# Tuning a minibinder against an RCK C-terminal domain-containing protein

A phenylalanine juts from a helix near the start of our target, an RCK C-terminal domain-containing protein from Alphaproteobacteria. Beside its ring runs a mostly hydrophobic strip, bordered by strands and charged loops. The starting design, a 66-residue minibinder, meets this surface with two helices and the loop between them.

Target sequence: MNAFTTAMNMIFADRNMAVDALWLAGGVGPGVAVRVIRKSPDEITPFGAGRILSETTRLDARIADLPTPAPGDLIRIGAEDFILQGEPKLDRERLIWSLDTRPA

Starting binder: SKKEKQMALTKLIIRLQISKLKNKIRKLKKTLKKAKKKGLKTIVETLEFNIKIYQIIVKELEKELQ

A model of the two together, with the target as the first chain:
Amino acid sequence: MNAFTTAMNMIFADRNMAVDALWLAGGVGPGVAVRVIRKSPDEITPFGAGRILSETTRLDARIADLPTPAPGDLIRIGAEDFILQGEPKLDRERLIWSLDTRPA
Amino acid sequence: SKKEKQMALTKLIIRLQISKLKNKIRKLKKTLKKAKKKGLKTIVETLEFNIKIYQIIVKELEKELQ
């Protein structure tokens, strides 16, 4: 296992960094459990009362957990639904999807 | 006293958490250098974001020891 995979697995296993979510391909069905990292301006401020920028949310997911993301897919985090918009971006090591989303 | 013993235990736990987080930061910074040398932009962005979060958590925990 290379150093990048080891680092990503450490981060995605950490409950301070990643959260449990459901991936619904095409926005339908029961969903598949995945771990995602929520990257928004408010995620840098652990104070909690920060402003939510609801226009877009960026999510990171491991390719092993989320092999075939596509525009229109739904990511559910608790009571919040996010719709993938645009093509998911994959790093050159083929480890991490970078997902642009909009609120559903 | 019982209160003093509980405070000492709480601070020991905090110090252990700080040590574990600092080790994670050190390992991630080494990996970050490698990712930058290879130009792996998405991995670099993910590493930088999470290192910042770990650093913030460490600073908050250090305040609780003051």
């Amino acid at each position: 296992m290379n150093a990048f995979t080891t680092a990503m697995n450490m981060i995605f296993a950490d409950r301070n960094m990643a959260v449990d979510a459901l991936w619904l391909a095409g926005g339908v069905g029961p969903g598949v459990a995945v771990r995602v990292i929520r990257k928004s301006p408010d995620e840098i401020t652990p104070f909690g009362a920060g402003r939510i920028l609801s226009e877009t949310t960026r999510l990171d997911a491991r390719i092993a957990d989320l092999p075939t993301p596509a525009p229109g897919d739904l990511i559910r985090i608790g009571a919040e639904d996010f719709i993938l918009q645009g093509e998911p971006k994959l790093d050159r090591e083929r480890l991490i999807w970078s997902l642009d989303t909009r609120p559903a | 006293s019982k209160k003093e013993k509980q405070m000492a235990l709480t601070k020991l736990i905090i110090r252990l958490q700080i040590s574990k987080l600092k080790n994670k930061i050190r390992k991630l910074k080494k990996t970050l250098k490698k990712a930058k040398k290879k130009g792996l932009k998405t991995i670099v962005e993910t590493l930088e974001f999470n290192i910042k979060i770990y650093q913030i958590i460490v600073k908050e925990l250090e305040k609780e020891l003051q």

Each round mutates the running best, and a variant takes over only if it is predicted to bind better. All structures and binding effects here are computed, and none has been tested in the lab.

## Round 1: L28M

Applied to this binder, L28M is predicted to be detrimental to binding. On the binder's first helix, L28 rests against the target's A7, M10 and I11. With methionine, the binder cannot be placed reliably, so there are no new contacts to inspect. Branched leucine may simply fit this patch better than a flexible, unbranched chain. L28 stays.

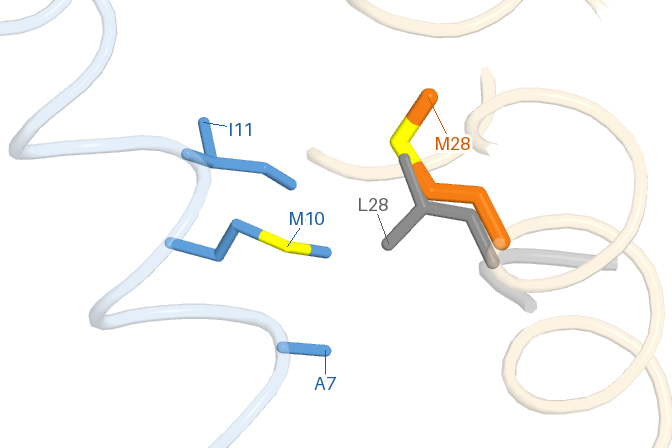
L28M beside target A7, M10 and I11, with the old side chain in gray, the new one in orange and target residues in blue. These views use one predicted model apiece and draw its polar contacts as dashes; only those that persist from model to model count as bonds in the text.

## Round 2: K27V and A35Q

So, the K27V and A35Q variant versus the running best: the variant is predicted to bind far more weakly. Both positions are on the first helix, where K27 has no steady partner and A35 touches the target's phenylalanine, F4. The variant finds no convincing binding orientation. Glutamine may crowd the ring, though the two mutations cannot be judged separately here. Both are dropped.

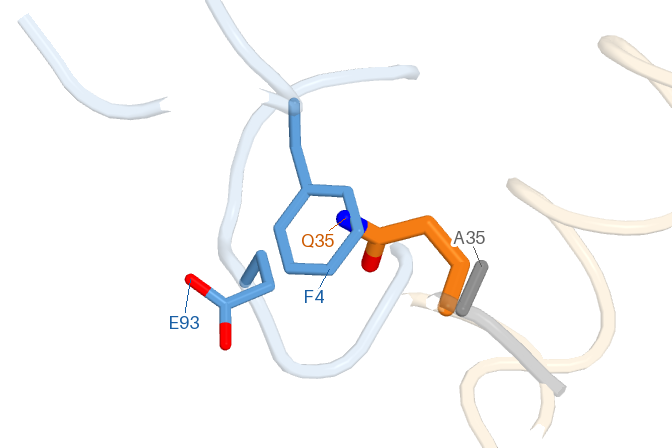
A35Q near target F4 and E93, with the variant laid onto the earlier design's pose.

## Round 3: F49Y

The F49Y variant's affinity is estimated to be close to that of the running best. On the second helix, F49 lies against the target's I37 and K39. Tyrosine keeps both contacts and adds a hydrogen bond to the backbone of target R38. That bond may only repay the cost of taking the hydroxyl out of water. The mutation is not kept.

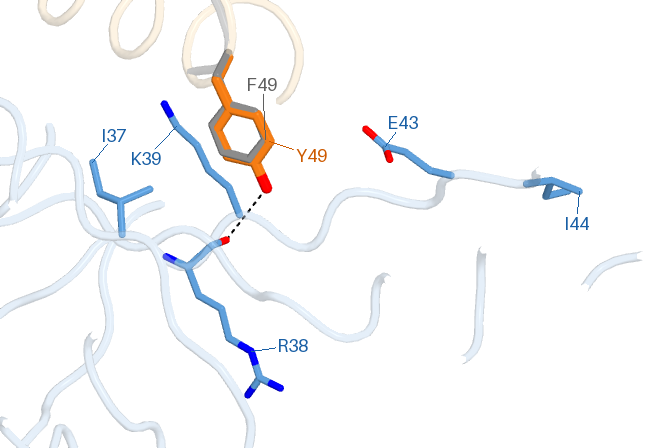
F49Y with target I37, R38, K39, E43 and I44.

## Round 4: I13T

If I13T were made, binding would probably be untouched. Neither isoleucine nor threonine makes steady contact with the target from this first-helix position, which likely explains the indifference. I13 remains.

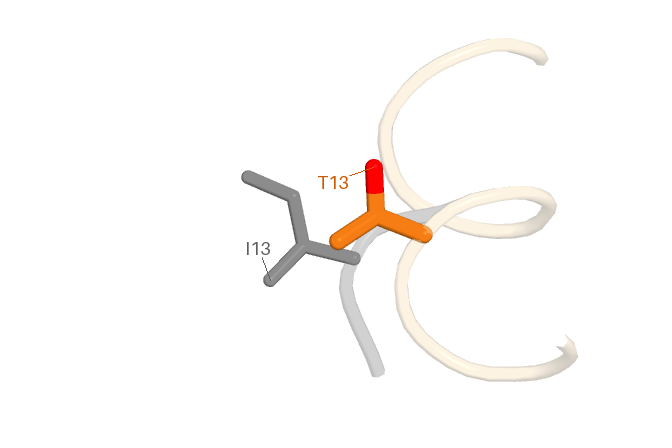
I13T, with no target residue close enough to be drawn.

## Round 5: A35F

Predicted binding after A35F: sharply reduced. The binder's alanine sits against target F4, and replacing its methyl with a ring leaves no dependable model of the complex. Aromatic rings often pair well, but they need room, and this spot appears to have little. A35 stays.

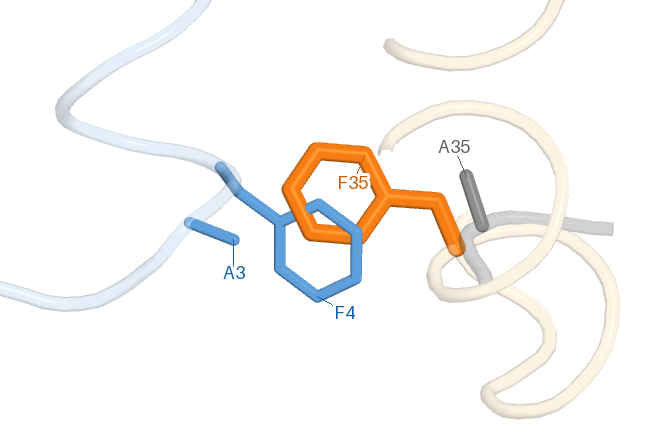
A35F near target A3 and F4, with the variant overlaid on the earlier design's pose.

## Round 6: K38R

In this binder, K38R is predicted to be neutral for binding. At the end of the first helix, K38 leans on target F4 and makes a backbone hydrogen bond to target R92. Arginine preserves both and adds a salt bridge with target E93. Water competes for charged groups at a protein's surface, which may be why the bridge brings no clear gain. Lysine is retained.

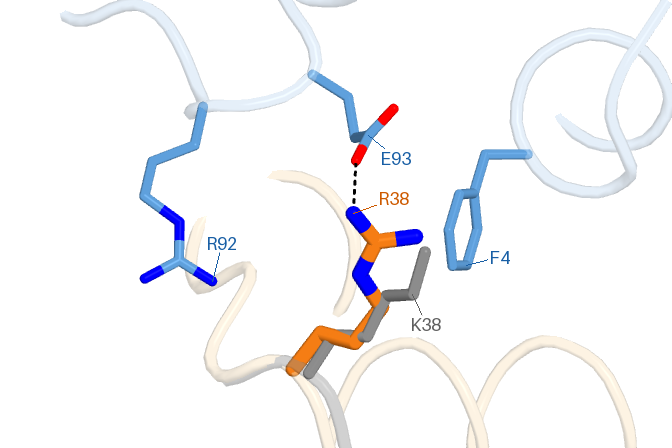
K38R with target F4, R92 and E93.

## Round 7: L40Y

The L40Y variant versus the running best: they are expected to bind about equally. From the binder's loop, L40 touches the target's F4, R92 and E93. Tyrosine gives up R92 but still reaches the others, apparently enough to stand in for leucine. The design keeps L40.

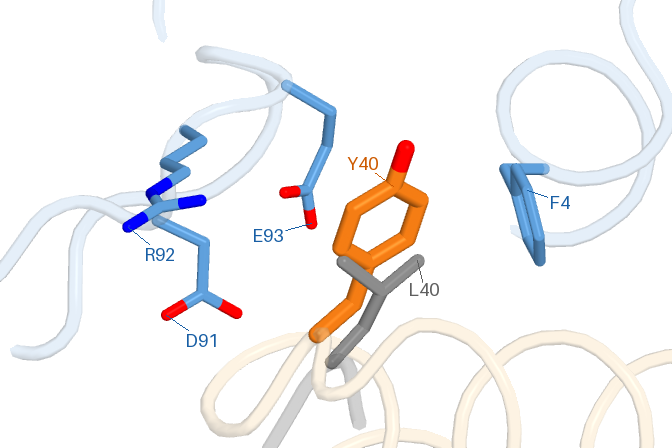
L40Y among target F4, D91, R92 and E93.

## Round 8: I43H

The I43H variant's affinity is estimated to be far lower than that of the running best. Early in the second helix, I43 nestles against the target's F4, D91 and E93. With histidine, the binder's placement becomes uncertain. A flat, polar ring is probably a poor substitute for a branched hydrocarbon next to F4, and I43 stays.

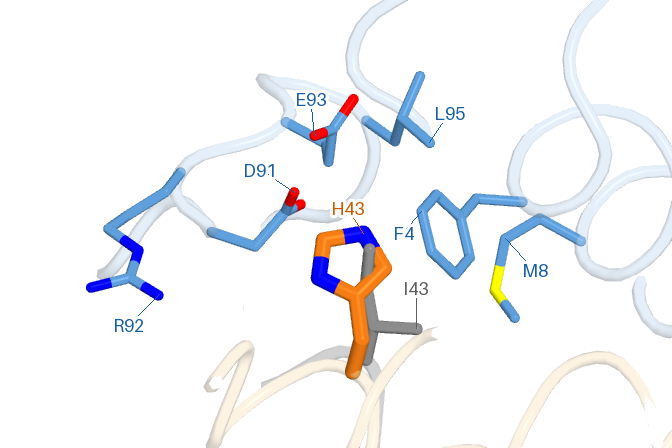
I43H laid onto the earlier design's pose, near target F4, M8, D91, E93 and L95.

## Round 9: F49W

If F49W were made, binding would probably be greatly improved. Where phenylalanine met the target's I37 and K39, tryptophan lies across K39, S40 and I44. Contacts also appear around the binder's loop: L40 reaches target D91, while T42 touches target L90 and gains a backbone hydrogen bond to D91.

The broader ring may help seat the whole binder, so that its benefit extends beyond its own neighbors. F49W joins the running best.

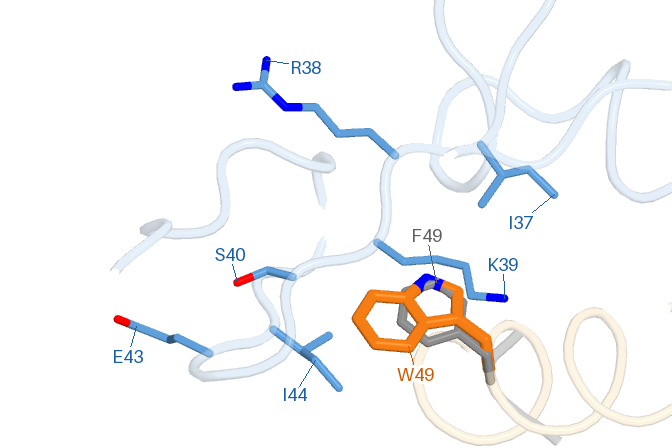
F49W with target I37, K39, S40 and I44.

## Round 10: K27F

Predicted binding after K27F: improved. Lysine had no steady contact here, but phenylalanine settles onto T6, A7 and M10 of the target's helix. Covering more of that largely nonpolar surface is the likely source of the gain. K27F is carried forward alongside F49W.

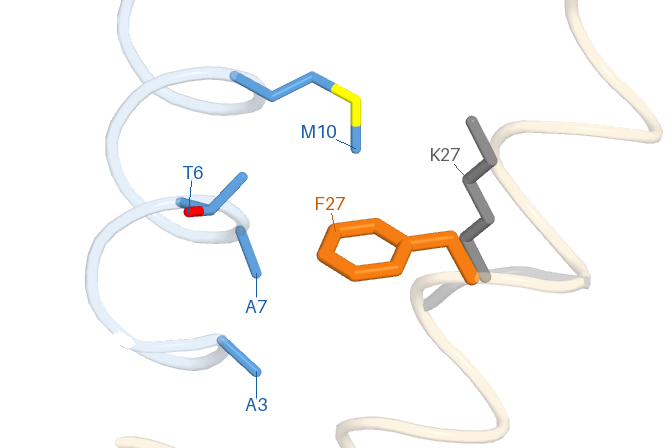
K27F beside target A3, T6, A7 and M10.

## Round 11: G39D and L40V

Applied together, G39D and L40V are predicted to be detrimental to binding. In the binder's loop, G39 only grazes target R92, and aspartate finds no steady partner. Valine keeps leucine's contacts with target F4, D91 and E93 but loses R92. Elsewhere, binder K38 gains a salt bridge with target E93, and binder T42 meets target I96.

The cost could come from shortening residue 40 or from losing glycine's flexibility in a turn. Neither mutation is kept.

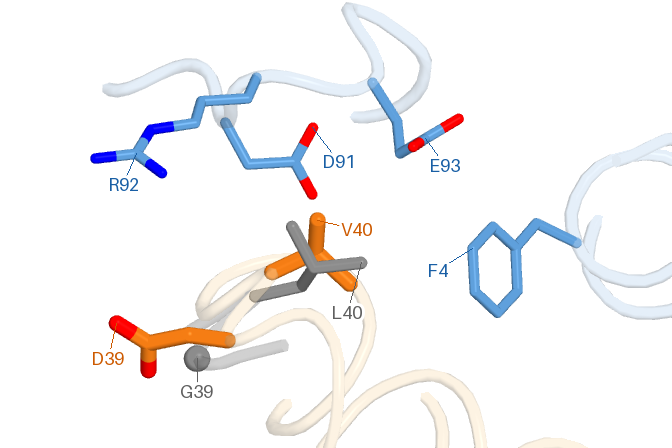
L40V and G39D with target F4, D91, R92 and E93.

## Round 12: K38E

So, K38E versus the running best: their modeled binding is about the same. Glutamate keeps the contact with target F4 and the backbone hydrogen bond to target R92, despite bringing a like charge near target E93. With lysine, arginine and glutamate all faring alike, the backbone and hydrocarbon stem seem to matter more than the charged tip. K38 stays.

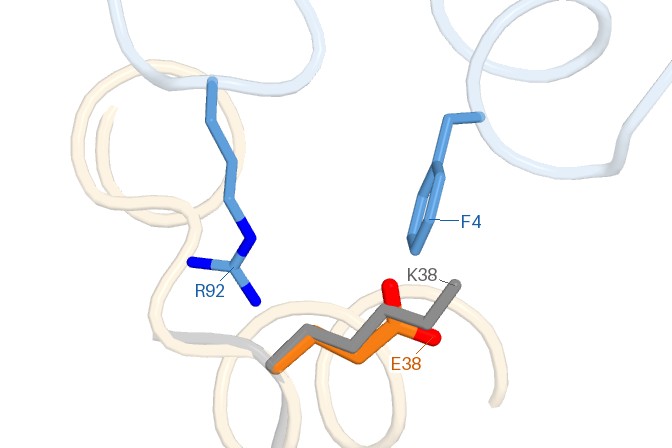
K38E next to target F4 and R92.

## Round 13: F27Y and A35G

With F27Y and A35G, affinity is estimated to be far lower than that of the running best. Tyrosine retains the ring's contacts with target T6, A7 and M10 and adds a hydrogen bond to the backbone of target A3. Glycine, however, hardly reaches target F4. Binder T42 also loses its contact with target L90 and its hydrogen bond to target I96, which it now rests against instead.

Glycine is the natural suspect, since it removes a packing methyl and tends to loosen helices, but it is not tested alone. Both mutations are discarded.

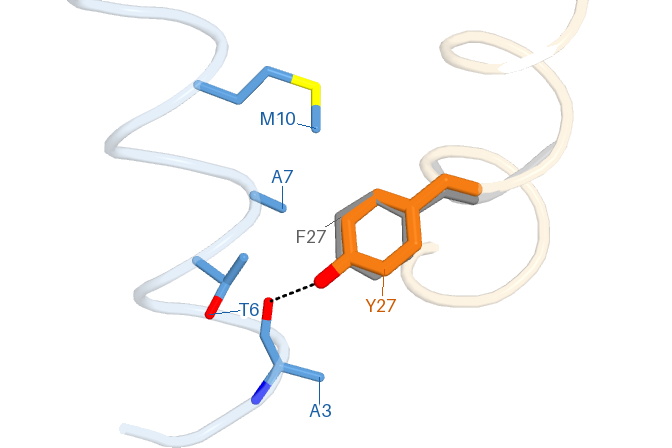
F27Y with target A3, T6, A7 and M10.

## Round 14: L47V

If L47V were made, binding would probably be compromised. From the second helix, L47 presses on target M8, whereas valine only brushes M8 and I11. Other contacts slip too: binder F27 loses target T6, L28 loses target A7, and I43 loses target D91. Valine seems too short to fill this space, and leucine remains.

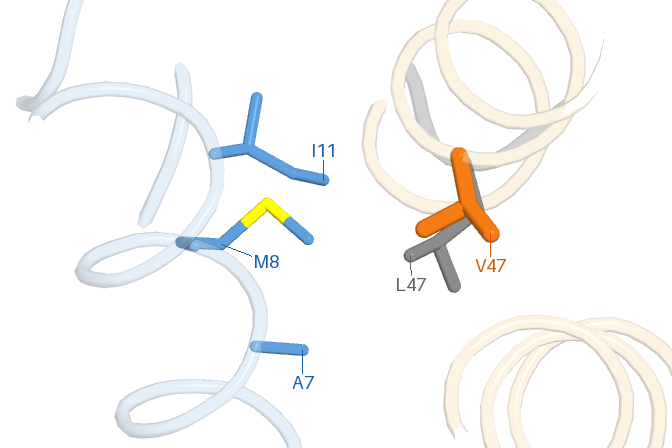
L47V facing target A7, M8 and I11.

## Round 15: F27H and W49Y

Predicted binding after F27H and W49Y: greatly reduced. Histidine holds on to target M10 but lets go of T6 and A7. Tyrosine trades tryptophan's contact with target S40 for I37 and a hydrogen bond to the R38 backbone, while keeping K39. The contacts with target L90 and D91 that arrived in round 9 disappear.

Both mutations replace rings that had helped, so both may contribute. F27 and W49 stay.

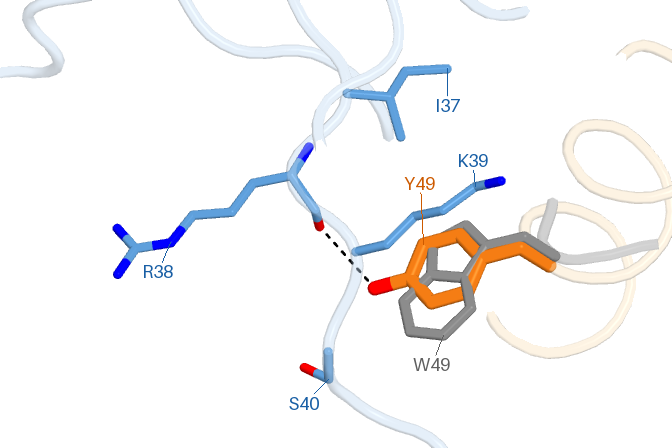
W49Y with target I37, R38, K39 and S40.

## Round 16: T42I and I53R

Applied to this binder, T42I and I53R are together predicted to be beneficial for binding. Both sit on the second helix. Isoleucine gives up threonine's side-chain hydrogen bonds to target D91 and I96, but keeps the backbone bond to D91 and extends its packing from L90 to K89, D91, I96 and S98. Arginine preserves I53's contact with target M17 and adds a hydrogen bond to the backbone of target N16.

Meanwhile, binder I43 stops packing against target D91, and W49 leaves target S40. The wider nonpolar contact, the new bond or both could outweigh those losses. The pair enters the running best.

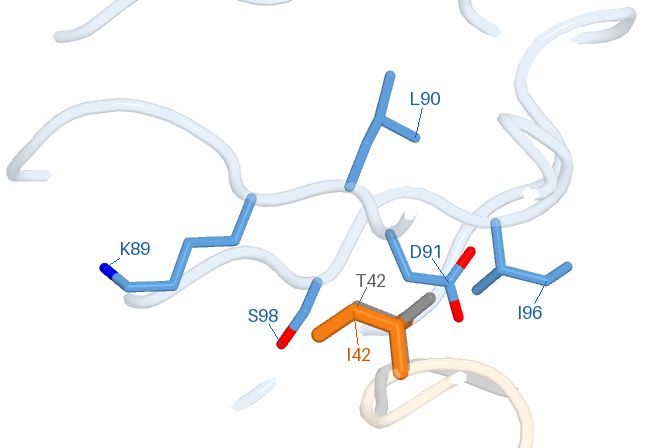
T42I among target K89, L90, D91, I96 and S98.

## Round 17: Y54L

The Y54L variant versus the running best: the variant is expected to bind much more weakly. On the second helix, Y54 lies against target D14 and M17 and hydrogen-bonds to D14. Leucine keeps only M17, while binder I42 and I43 lose touch with target K89 and L95, respectively. Tyrosine probably suits this spot by offering both a ring for the methionine and a hydroxyl for the aspartate. Y54 stays.

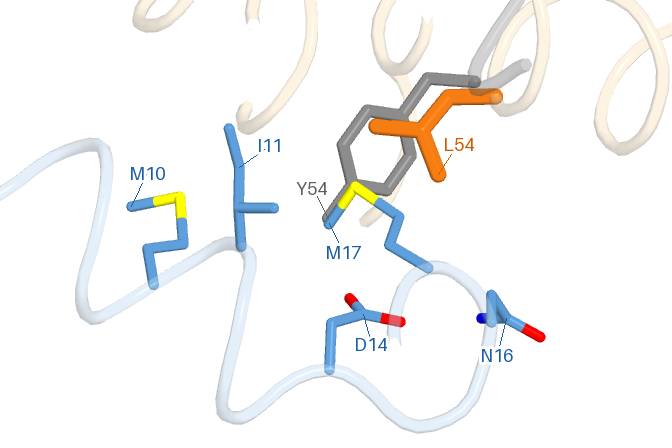
Y54L with target M10, I11, D14, N16 and M17.

## Round 18: K3F

The K3F variant's estimated affinity is close to that of the running best. Near the binder's N-terminus, neither side chain has a steady partner on the target. Unlike at position 27, the new ring seems to have nothing to cover, and the mutation is left behind.

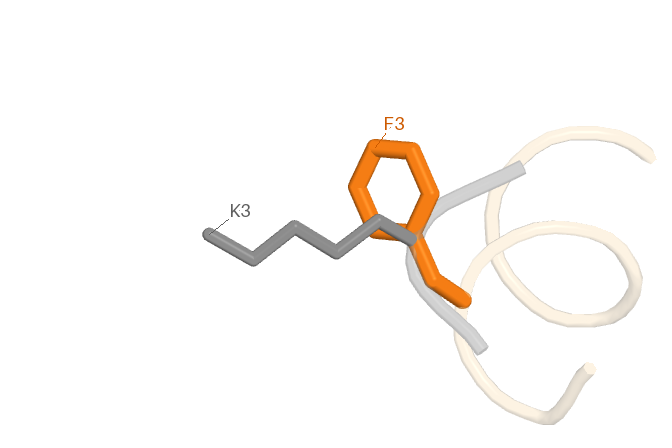
K3F, with no target residue near enough to show.

## Round 19: W49R

If W49R were made, binding would probably be severely compromised. Arginine still touches target K39 and adds a hydrogen bond to the backbone of target R38. Salt bridges also form from binder K38 to target E93 and from binder E45 to target K39.

Yet binder L40 loses its contact with target D91, and both I42 and I43 lose their backbone hydrogen bonds to it, although I43 regains packing there. This again suggests that tryptophan helps seat the binder against the target's loop. W49 is retained.

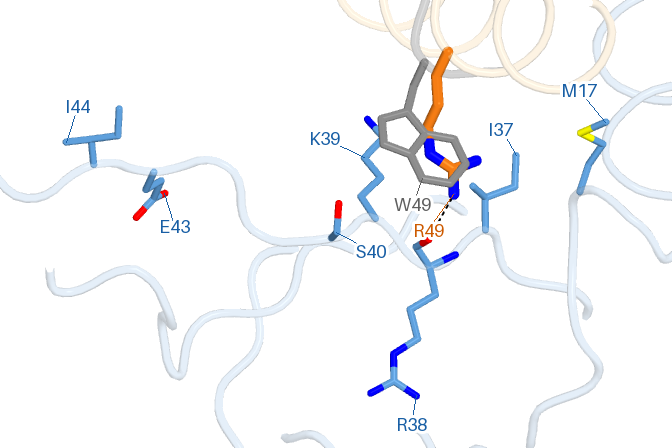
W49R with target I37, R38, K39, S40 and I44.

## The design with K27F, T42I, F49W and I53R

The best design overall is the one from round 16. It has a confidently modeled interface and is predicted to bind far better than the starting binder.

Final sequence: SKKEKQMALTKLIIRLQISKLKNKIRFLKKTLKKAKKKGLKIIVETLEWNIKRYQIIVKELEKELQ

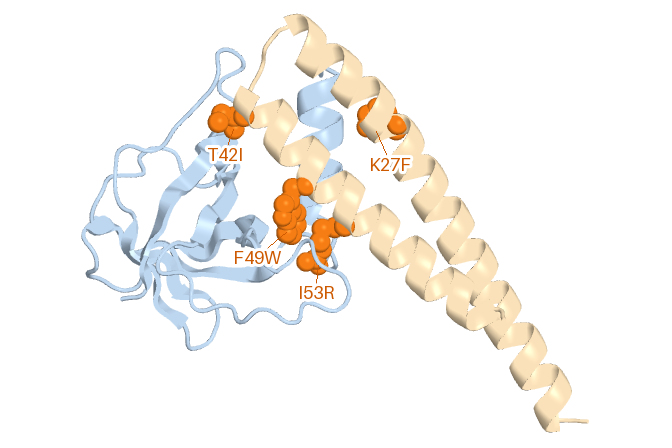
The whole final complex, with the target in pale blue, the binder in pale orange and the side chains that differ from the start as orange spheres.

## What this target wants from a binder

The predictions favor a close, nonpolar fit along the target's helix. Around target F4, that means a small alanine at binder position 35, isoleucine at 43 and a sizable side chain such as leucine at 40. Farther along, they favor leucines at binder positions 28 and 47, with phenylalanine at 27 covering target T6, A7 and M10.

On the binder's second helix, they favor tryptophan at 49, against target K39, and tyrosine at 54, bonded to target D14. Backbone hydrogen bonds to target D91 accompany the best-rated designs. Isoleucine at 42 and arginine at 53 are favored as a pair, with their separate contributions unknown.

The models argue against bulk at 35, histidine at 43, methionine at 28, a shorter chain at 47, and giving up the rings at 49 or 54. They show little to gain from changing the charge at 38 or mutating positions away from the interface. An extra hydrogen bond or salt bridge does not by itself ensure better predicted binding, especially when existing contacts are lost along the way.